# Shaping a nanobody interface against CbpM

The target was the chaperone modulatory protein CbpM from Paracoccus.

Target sequence: MTQPHYTLTQTLESVGGLTSEQLERYISAGVVVPVQSEQGPLFREIDLARLNLVVDLAEGYHLDEEALALVLSLVDQLHGLRGDMRAILDAVAREPVETRVRLKAAIREVRVVTR

Starting nanobody, numbered sequentially along its chain: DVQLVESGGGLVQPGGSLRLSCAASGRTFSLYSMGWFRQAPGKEREFIGAINKNRGSTYYAVSEKGRFTISRDNSKNTLYLQMNSLRPEDTAVYYCAADEGVYVSMSAEEWDYWGQGTLVTVSS

Backbone model:
Amino acid sequence: MTQPHYTLTQTLESVGGLTSEQLERYISAGVVVPVQSEQGPLFREIDLARLNLVVDLAEGYHLDEEALALVLSLVDQLHGLRGDMRAILDAVAREPVETRVRLKAAIREVRVVTR
Amino acid sequence: DVQLVESGGGLVQPGGSLRLSCAASGRTFSLYSMGWFRQAPGKEREFIGAINKNRGSTYYAVSEKGRFTISRDNSKNTLYLQMNSLRPEDTAVYYCAADEGVYVSMSAEEWDYWGQGTLVTVSS
Repeated sequence: MTQPHYTLTQTLESVGGLTSEQLERYISAGVVVPVQSEQGPLFREIDLARLNLVVDLAEGYHLDEEALALVLSLVDQLHGLRGDMRAILDAVAREPVETRVRLKAAIREVRVVTR
Repeated sequence: DVQLVESGGGLVQPGGSLRLSCAASGRTFSLYSMGWFRQAPGKEREFIGAINKNRGSTYYAVSEKGRFTISRDNSKNTLYLQMNSLRPEDTAVYYCAADEGVYVSMSAEEWDYWGQGTLVTVSS
């Protein structure tokens, strides 16, 4: 499935509080890495969500660049893990009921042993 | 768990305005980023916009072109959607949603909590 891409103008319109000057700084600092095209930089949906978070953090916490990079790295890892879990649960949901029952029992057994 | 109830839907003429409310209960409202989605008949749920839990930064679908404004009042545990310059294609069931995650996603499947929806009909 093709992910939509957004122009620089669309990105500025979508992300409240984001100025052109801020966006240029975030690109230069590697906070967001747009896809280059013949018509200029294009931003993915995740880039817009990332920009919303960055603008929100900048207003509240006065983070230096190193702290911001650390926060974004942790958020990226968390977001990826949530996505992976959703994919796993979707796959399990497509299994026959007897398989799902066995998996549920196995998960409970693992949790007991590891506690 | 947070409980969400939308209100304020109804019939409005093209060019008109309407304000939707979403009342939250059950858990501390400020723990959630809040969003608005809509679903027209026969279509998938479509992202309208959201407001971040930390400092209230807003994020809108580009297709709305500044017609819609999202706000929240944490003292009243209420999310708002102000809709202006309404068009017949805005006719849909409007849903509020809440999520504890730090990224505010355009994807409905990444939002954990939903209201029942409120119908908005834009017709002459």

All structures, and every verdict on whether binding rose, fell or held, were computed rather than measured.

## The CDR3 flank and CDR2

The first round introduced Met106→Phe/Glu110→Asp into the binder's CDR3, where Met106 rested against target Glu45 and Leu48, and Glu110 met target Arg86. The variant was predicted to bind worse than the starting design, which remained the running best. No reliable pose emerged, leaving the cause unclear.

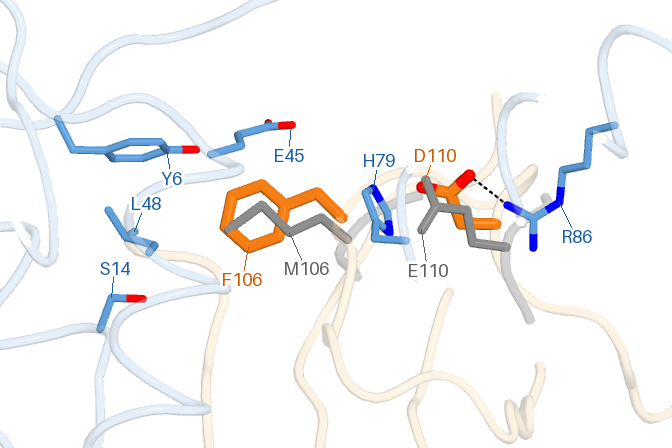
Met106→Phe/Glu110→Asp near target Glu45, Leu48 and Arg86, with old side chains gray, new ones orange and target residues blue. Only one of the repeated predictions is pictured each time, with dashes for its possible hydrogen bonds; some don't hold up in repeat predictions, and the text doesn't count them.

Round 2 tested Arg55→Gly/Met106→Phe, pairing the same phenylalanine with removal of a CDR2 side chain that lay against target Asp56 and Gly60. Computed binding went down, and the complex could not be placed with confidence. A rigid ring may fit poorly where flexible methionine sat, although neither round isolated that mutation.

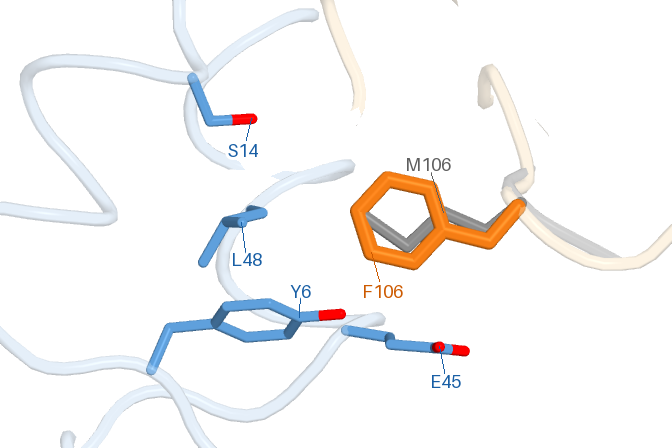
Met106→Phe beside target Tyr6, Ser14, Glu45 and Leu48.

In round 3, Tyr59→Trp/Glu110→Asp enlarged a CDR2 ring touching target Ala49 and Asn52 and shortened the residue beside target Arg86. The predicted effect was negative. Tryptophan may have been too bulky, but there was no trustworthy pose to confirm this.

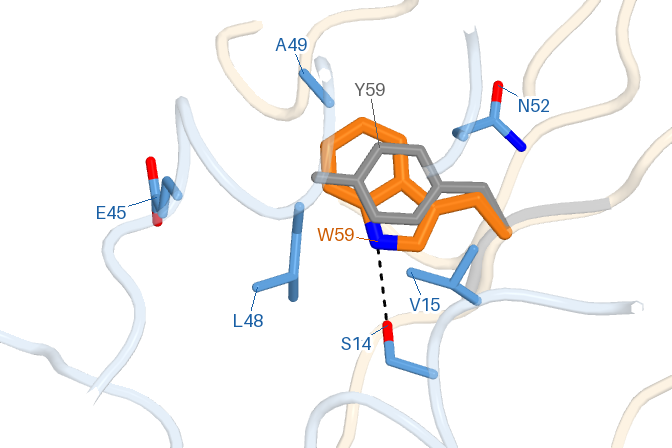
Tyr59→Trp among target Ser14, Leu48, Ala49 and Asn52.

Round 4 made Arg55→Asn/Glu109→Gln. Binder Arg55 hydrogen-bonded through its backbone to target Asp56, while Glu109 in CDR3 only grazed target Arg86. The pair was predicted to be harmless but offered no clear gain and was not kept. Asn55 preserved the arginine's contacts and added a hydrogen bond to the Asp56 backbone, suggesting that positive charge was dispensable here.

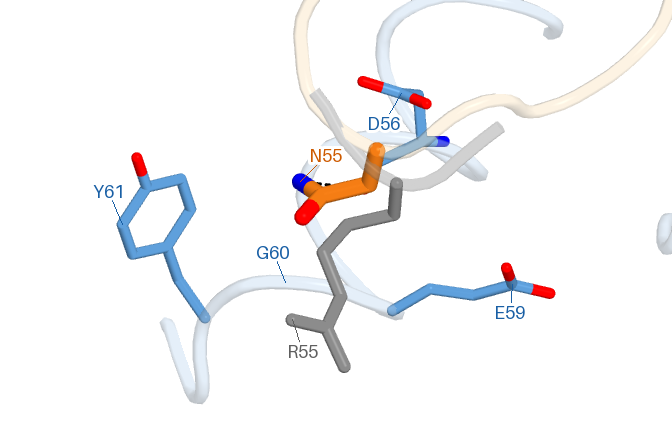
Arg55→Asn with target Asp56, Glu59, Gly60 and Tyr61.

## The periphery and the central helical surface

Round 5 combined Leu31→Asp/Val104→Ile. Leu31 in CDR1 had no lasting target contact, and Val104 in CDR3 brushed target Ala49 and Asn52. This design was predicted to bind better and became the running best. Neither new residue engaged the target more closely, so their own contacts do not explain the gain. Elsewhere, binder Tyr59 reached target Ser14, and Met106 gained a backbone hydrogen bond with target Glu45.

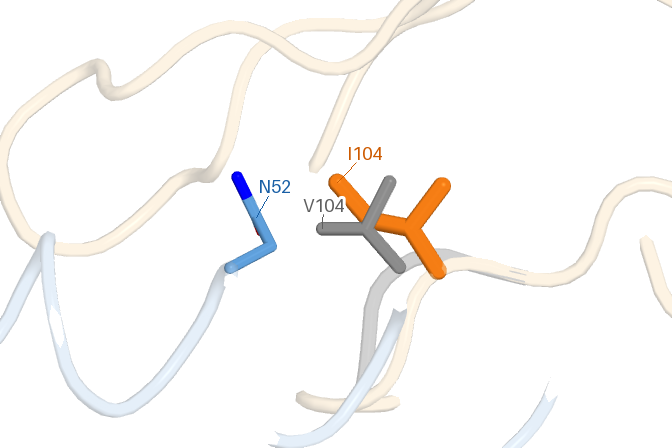
Val104→Ile next to target Asn52.

Asn52→Thr/Glu109→Asp followed in round 6. The binder's Asn52, in CDR2, hydrogen-bonded to the target's own Asn52 and leaned on its Asp56; binder Glu109 scarcely reached target Arg86. The mutations were predicted to be harmful and yielded no dependable pose. Short, branched threonine may have failed to reproduce the amide's hydrogen bond.

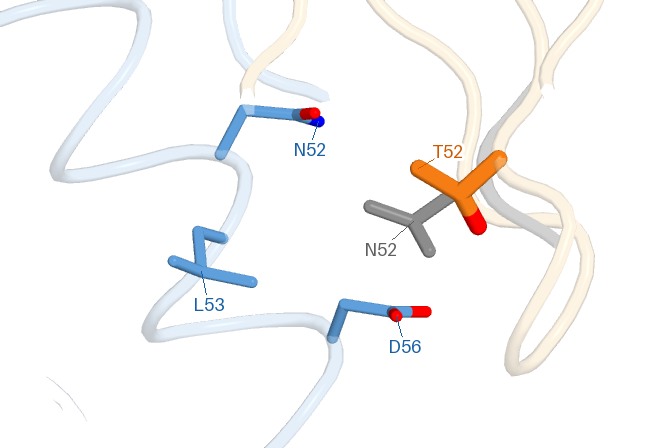
Binder Asn52→Thr facing target Asn52, Leu53 and Asp56.

Round 7 tried Thr58→Asn/Tyr103→Trp. Thr58 in CDR2 made backbone hydrogen bonds with target Gly16 and Asn52. Tyr103 in CDR3 sat in a pocket of target Ile46, Ala49, Arg50, Leu53, Val75 and His79, hydrogen-bonding to Asp76. Computed binding fell, with no well-defined complex. The pocket plausibly could not accommodate a larger ring lacking the hydroxyl.

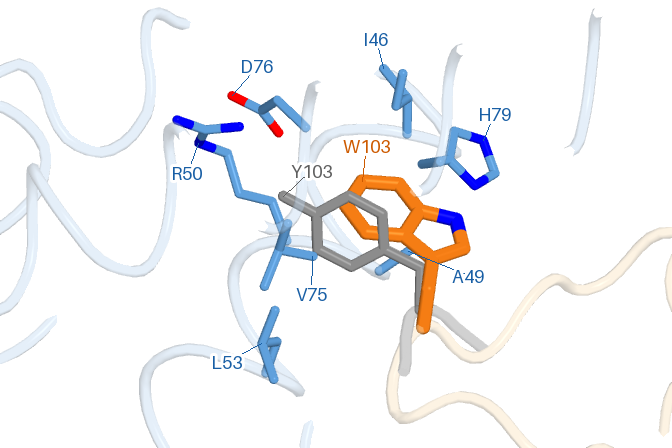
Tyr103→Trp among target Ile46, Arg50, Leu53, Asp76 and His79.

In round 8, Arg55→Gly/Tyr103→Phe removed the side chain beside target Asp56 and Gly60, along with the hydroxyl bonded to target Asp76. The variant was predicted to bind far worse. Its pose was uncertain, but phenylalanine could have left a polar part of the pocket without a partner.

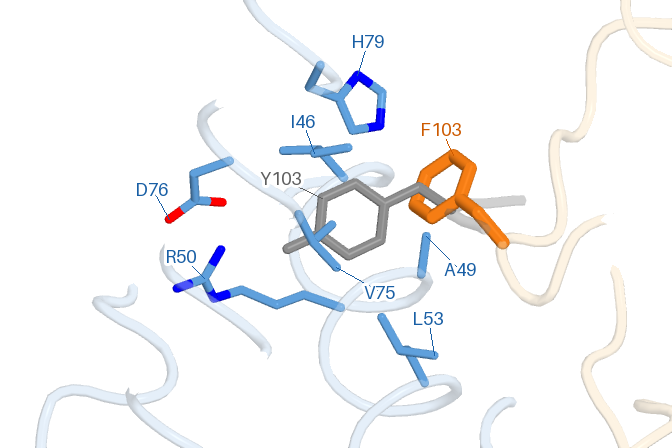
Tyr103→Phe with target Arg50, Val75, Asp76 and His79.

Round 9 applied Met106→Leu/Glu110→Arg. Binder Met106 now touched target Tyr6 and Glu45, while Glu110 skimmed target His79 and Arg86. The predicted effect was negative. Leu106 kept Glu45 but lost Tyr6, and Arg110 brought its positive charge close to Arg86. Shorter reach, charge repulsion or both could account for the decline.

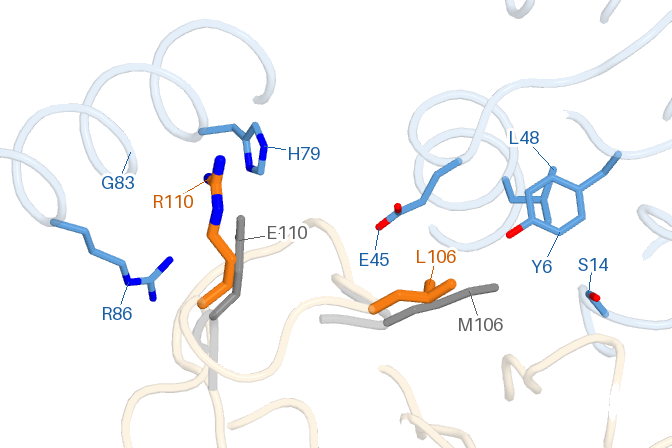
Met106→Leu/Glu110→Arg near target Tyr6, Glu45, His79 and Arg86.

## Around target Leu53 and Asp56

Round 10 introduced Asn54→Ile/Val102→Phe. In the running best, Asn54 of CDR2 lay only loosely against target Leu53 and Asp56, and Val102 of CDR3 contacted Leu53. Computed binding went up, and both mutations were carried forward. Ile54 settled against target Leu57, Phe102 spanned target Leu53, Val75 and Leu78, and binder Tyr103 gained a hydrogen bond to target Arg50. Together they probably buried more of this hydrophobic surface.

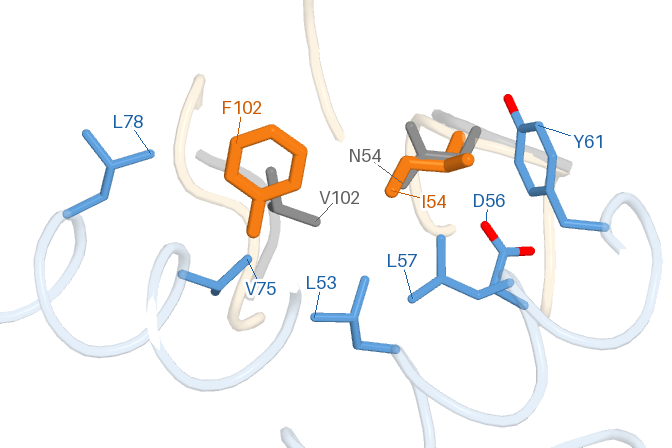
Asn54→Ile/Val102→Phe with target Leu53, Leu57, Val75 and Leu78.

Round 11 examined Asn52→Arg/Ile104→Met, replacing the amide bonded to target Asn52 and a residue that brushed target Ala49 and Asn52. The predicted effect was strongly negative. Arg52 still bonded to target Asn52, and both it and binder Arg55 formed salt bridges with target Asp56. However, Arg55 lost its backbone bond and packing there, and Ile54 left target Leu57. The long arginine may have displaced CDR2, costing more than the salt bridges returned.

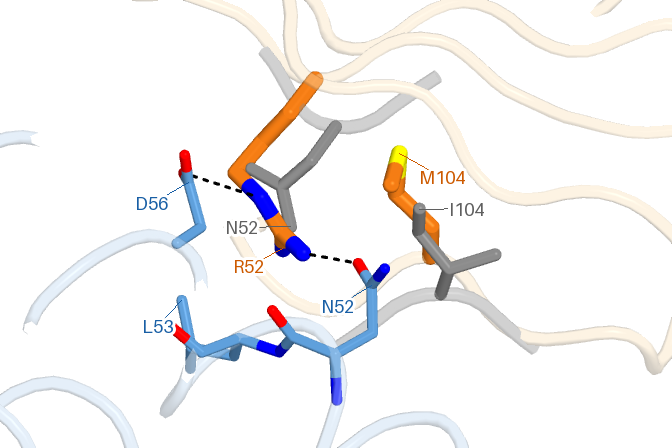
Binder Asn52→Arg/Ile104→Met beside target Asn52, Leu53 and Asp56.

In round 12, Gly101→Asp/Tyr103→Asp altered a CDR3 glycine at the edge of target Arg82 and the tyrosine bonded to target Arg50 and Asp76. Computed binding dropped sharply, and no credible pose remained. Aspartate at 103 would probably leave the pocket underfilled while placing negative charge near Asp76.

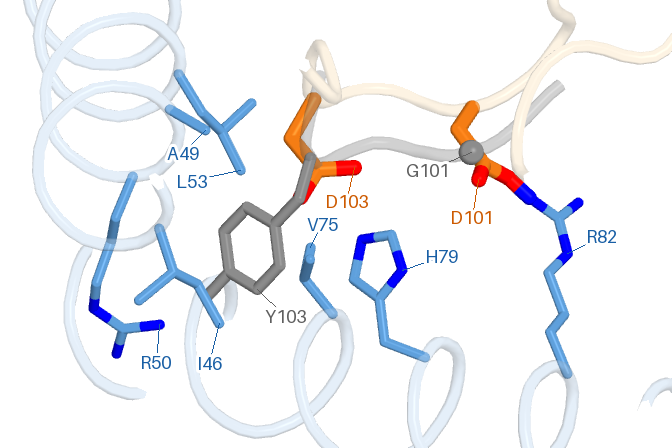
Gly101→Asp/Tyr103→Asp near target Arg50, Leu53, His79 and Arg82.

Round 13 tested Tyr103→Phe/Glu110→Thr, changing the pocket tyrosine and a glutamate that by now formed a salt bridge with target Arg86. The pair was predicted to be very harmful. Phe103 retained the ring's packing but lost the hydrogen bonds to target Arg50 and Asp76, while Thr110 merely rested against Arg86. Taken with round 8, this implicated the hydroxyl, although the lost salt bridge may have contributed.

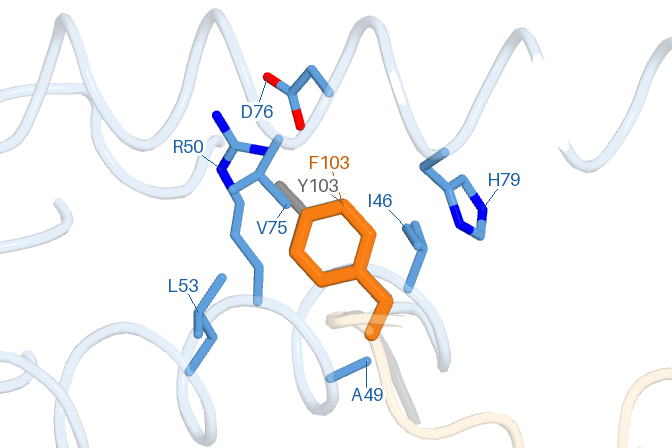
Tyr103→Phe surrounded by target Ile46, Arg50, Leu53 and Asp76.

Round 14 made Ile54→Asn/Ser105→Tyr. Binder Ile54 lay against target Leu57, and Ser105 in CDR3 hardly met target Glu45. The design was predicted to bind worse. Asn54 traded hydrophobic contact for a hydrogen bond to target Asp56. Tyr105 engaged target Ile46 and His79, while binder Tyr103 lost His79 and its bond to target Arg50, so the added ring may have competed with its neighbour.

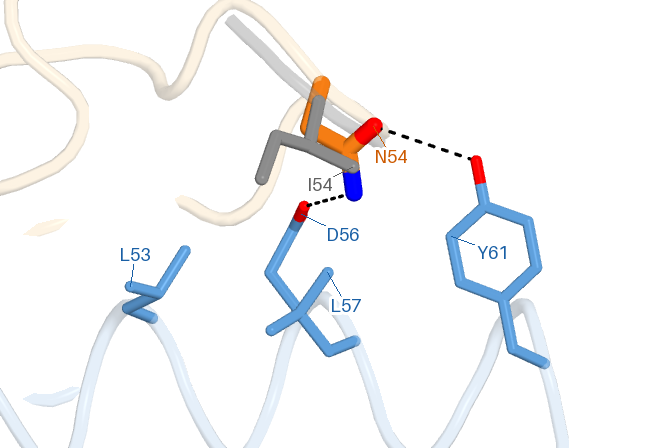
Ile54→Asn with target Leu53, Asp56, Leu57 and Tyr61.

## The CDR2 strand beside target Ser14 to Gly16

Round 15 combined Thr58→His/Glu110→Asp, at the residue backbone-bonded to target Gly16 and Asn52 and the one paired with target Arg86. Computed binding was essentially unchanged, and the running best stood. His58 kept the same backbone bonds, which presumably depended little on its side chain. Asp110 kept a backbone bond but lost the salt bridge, suggesting that this bridge mattered little.

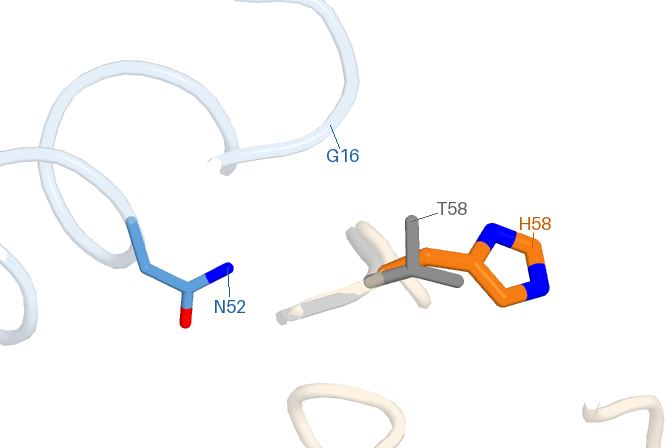
Thr58→His alongside target Gly16 and Asn52.

Tyr59→Trp/Asp99→Asn came in round 16. Binder Tyr59 covered target Ser14, Val15, Leu48 and Asn52, and Asp99 in CDR3 formed a salt bridge with target Arg82. The predicted effect was negative. Trp59 packed broadly and hydrogen-bonded to Ser14, but Asn99 only grazed Arg82, and binder Phe102 lost target Leu53. The missing charge pair or the larger ring may have outweighed the new contacts.

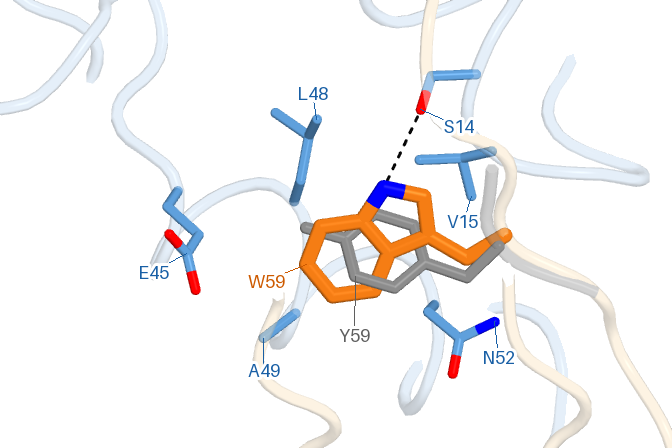
Tyr59→Trp near target Ser14, Glu45, Leu48 and Asn52.

Round 17 tested Arg55→Gly/Tyr59→Leu, replacing the arginine against target Asp56 and Gly60 and the ring over target Ser14, Val15, Leu48 and Asn52. The pair was predicted to be helpful and was kept. Gly55 preserved the backbone bond to Asp56, and Leu59 held Ser14, Val15 and Leu48. Binder Ile54 shifted from target Leu57 to Leu53 and Asp56, while Phe102 left Leu53. A flexible turn and a compact hydrophobic side chain may have let CDR2 settle more comfortably, though their contributions were not separated.

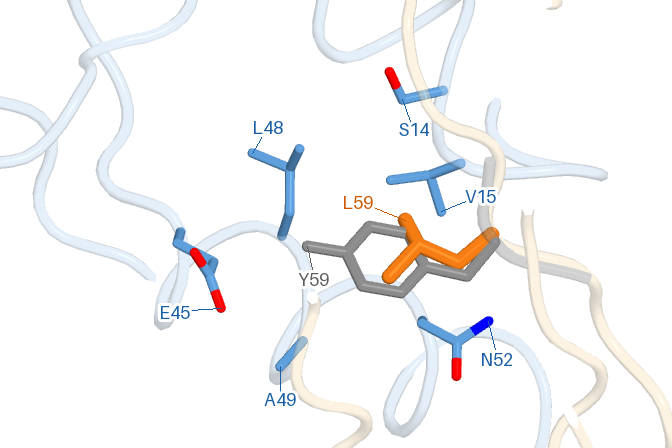
Tyr59→Leu among target Ser14, Val15, Leu48 and Asn52.

## The interface as a whole

The best design overall carried Leu31→Asp/Asn54→Ile/Arg55→Gly/Tyr59→Leu/Val102→Phe/Val104→Ile. It was predicted to bind far better than the starting nanobody, with a confidently modelled interface.

Final sequence: DVQLVESGGGLVQPGGSLRLSCAASGRTFSDYSMGWFRQAPGKEREFIGAINKIGGSTLYAVSEKGRFTISRDNSKNTLYLQMNSLRPEDTAVYYCAADEGFYISMSAEEWDYWGQGTLVTVSS

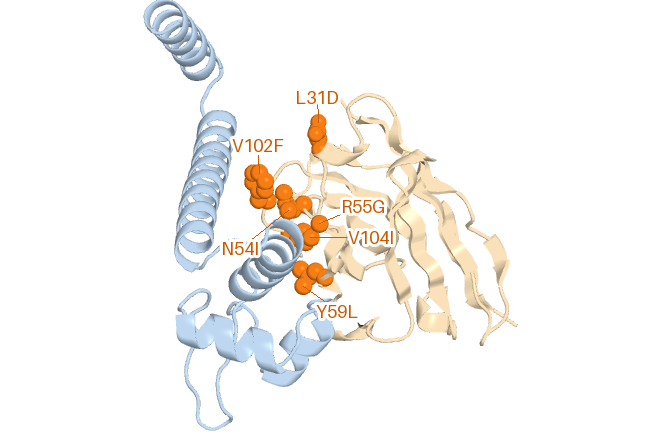
The final complex, with the target pale blue, the binder pale orange and side chains that differ from the start as orange spheres.

Because mutations came in pairs, preferences at single positions remained inferences. The predictions most clearly favored tyrosine at binder position 103, its ring filling the helical pocket and its hydroxyl reaching target Arg50 and Asp76. Around it they favored hydrophobic side chains: Phe102 against target Val75 and Leu78, Ile54 against target Leu53, Leu59 against target Val15 and Leu48, and flexible Met106 beside target Tyr6 and Glu45. Polar support came from binder Asn52 with target Asn52, binder Asp99 with target Arg82, and backbone bonds from binder residues 55 to 60 to target Asp56, Asn52, Gly16 and Ser14.

The predictions disfavored designs that replaced Tyr103 or binder Asn52, put larger rings at 59, 105 or 106, neutralized Asp99, or set a positive charge beside target Arg86. Added contacts tended not to pay when they disturbed the tyrosine pocket or the CDR2 backbone's hold on target Asp56.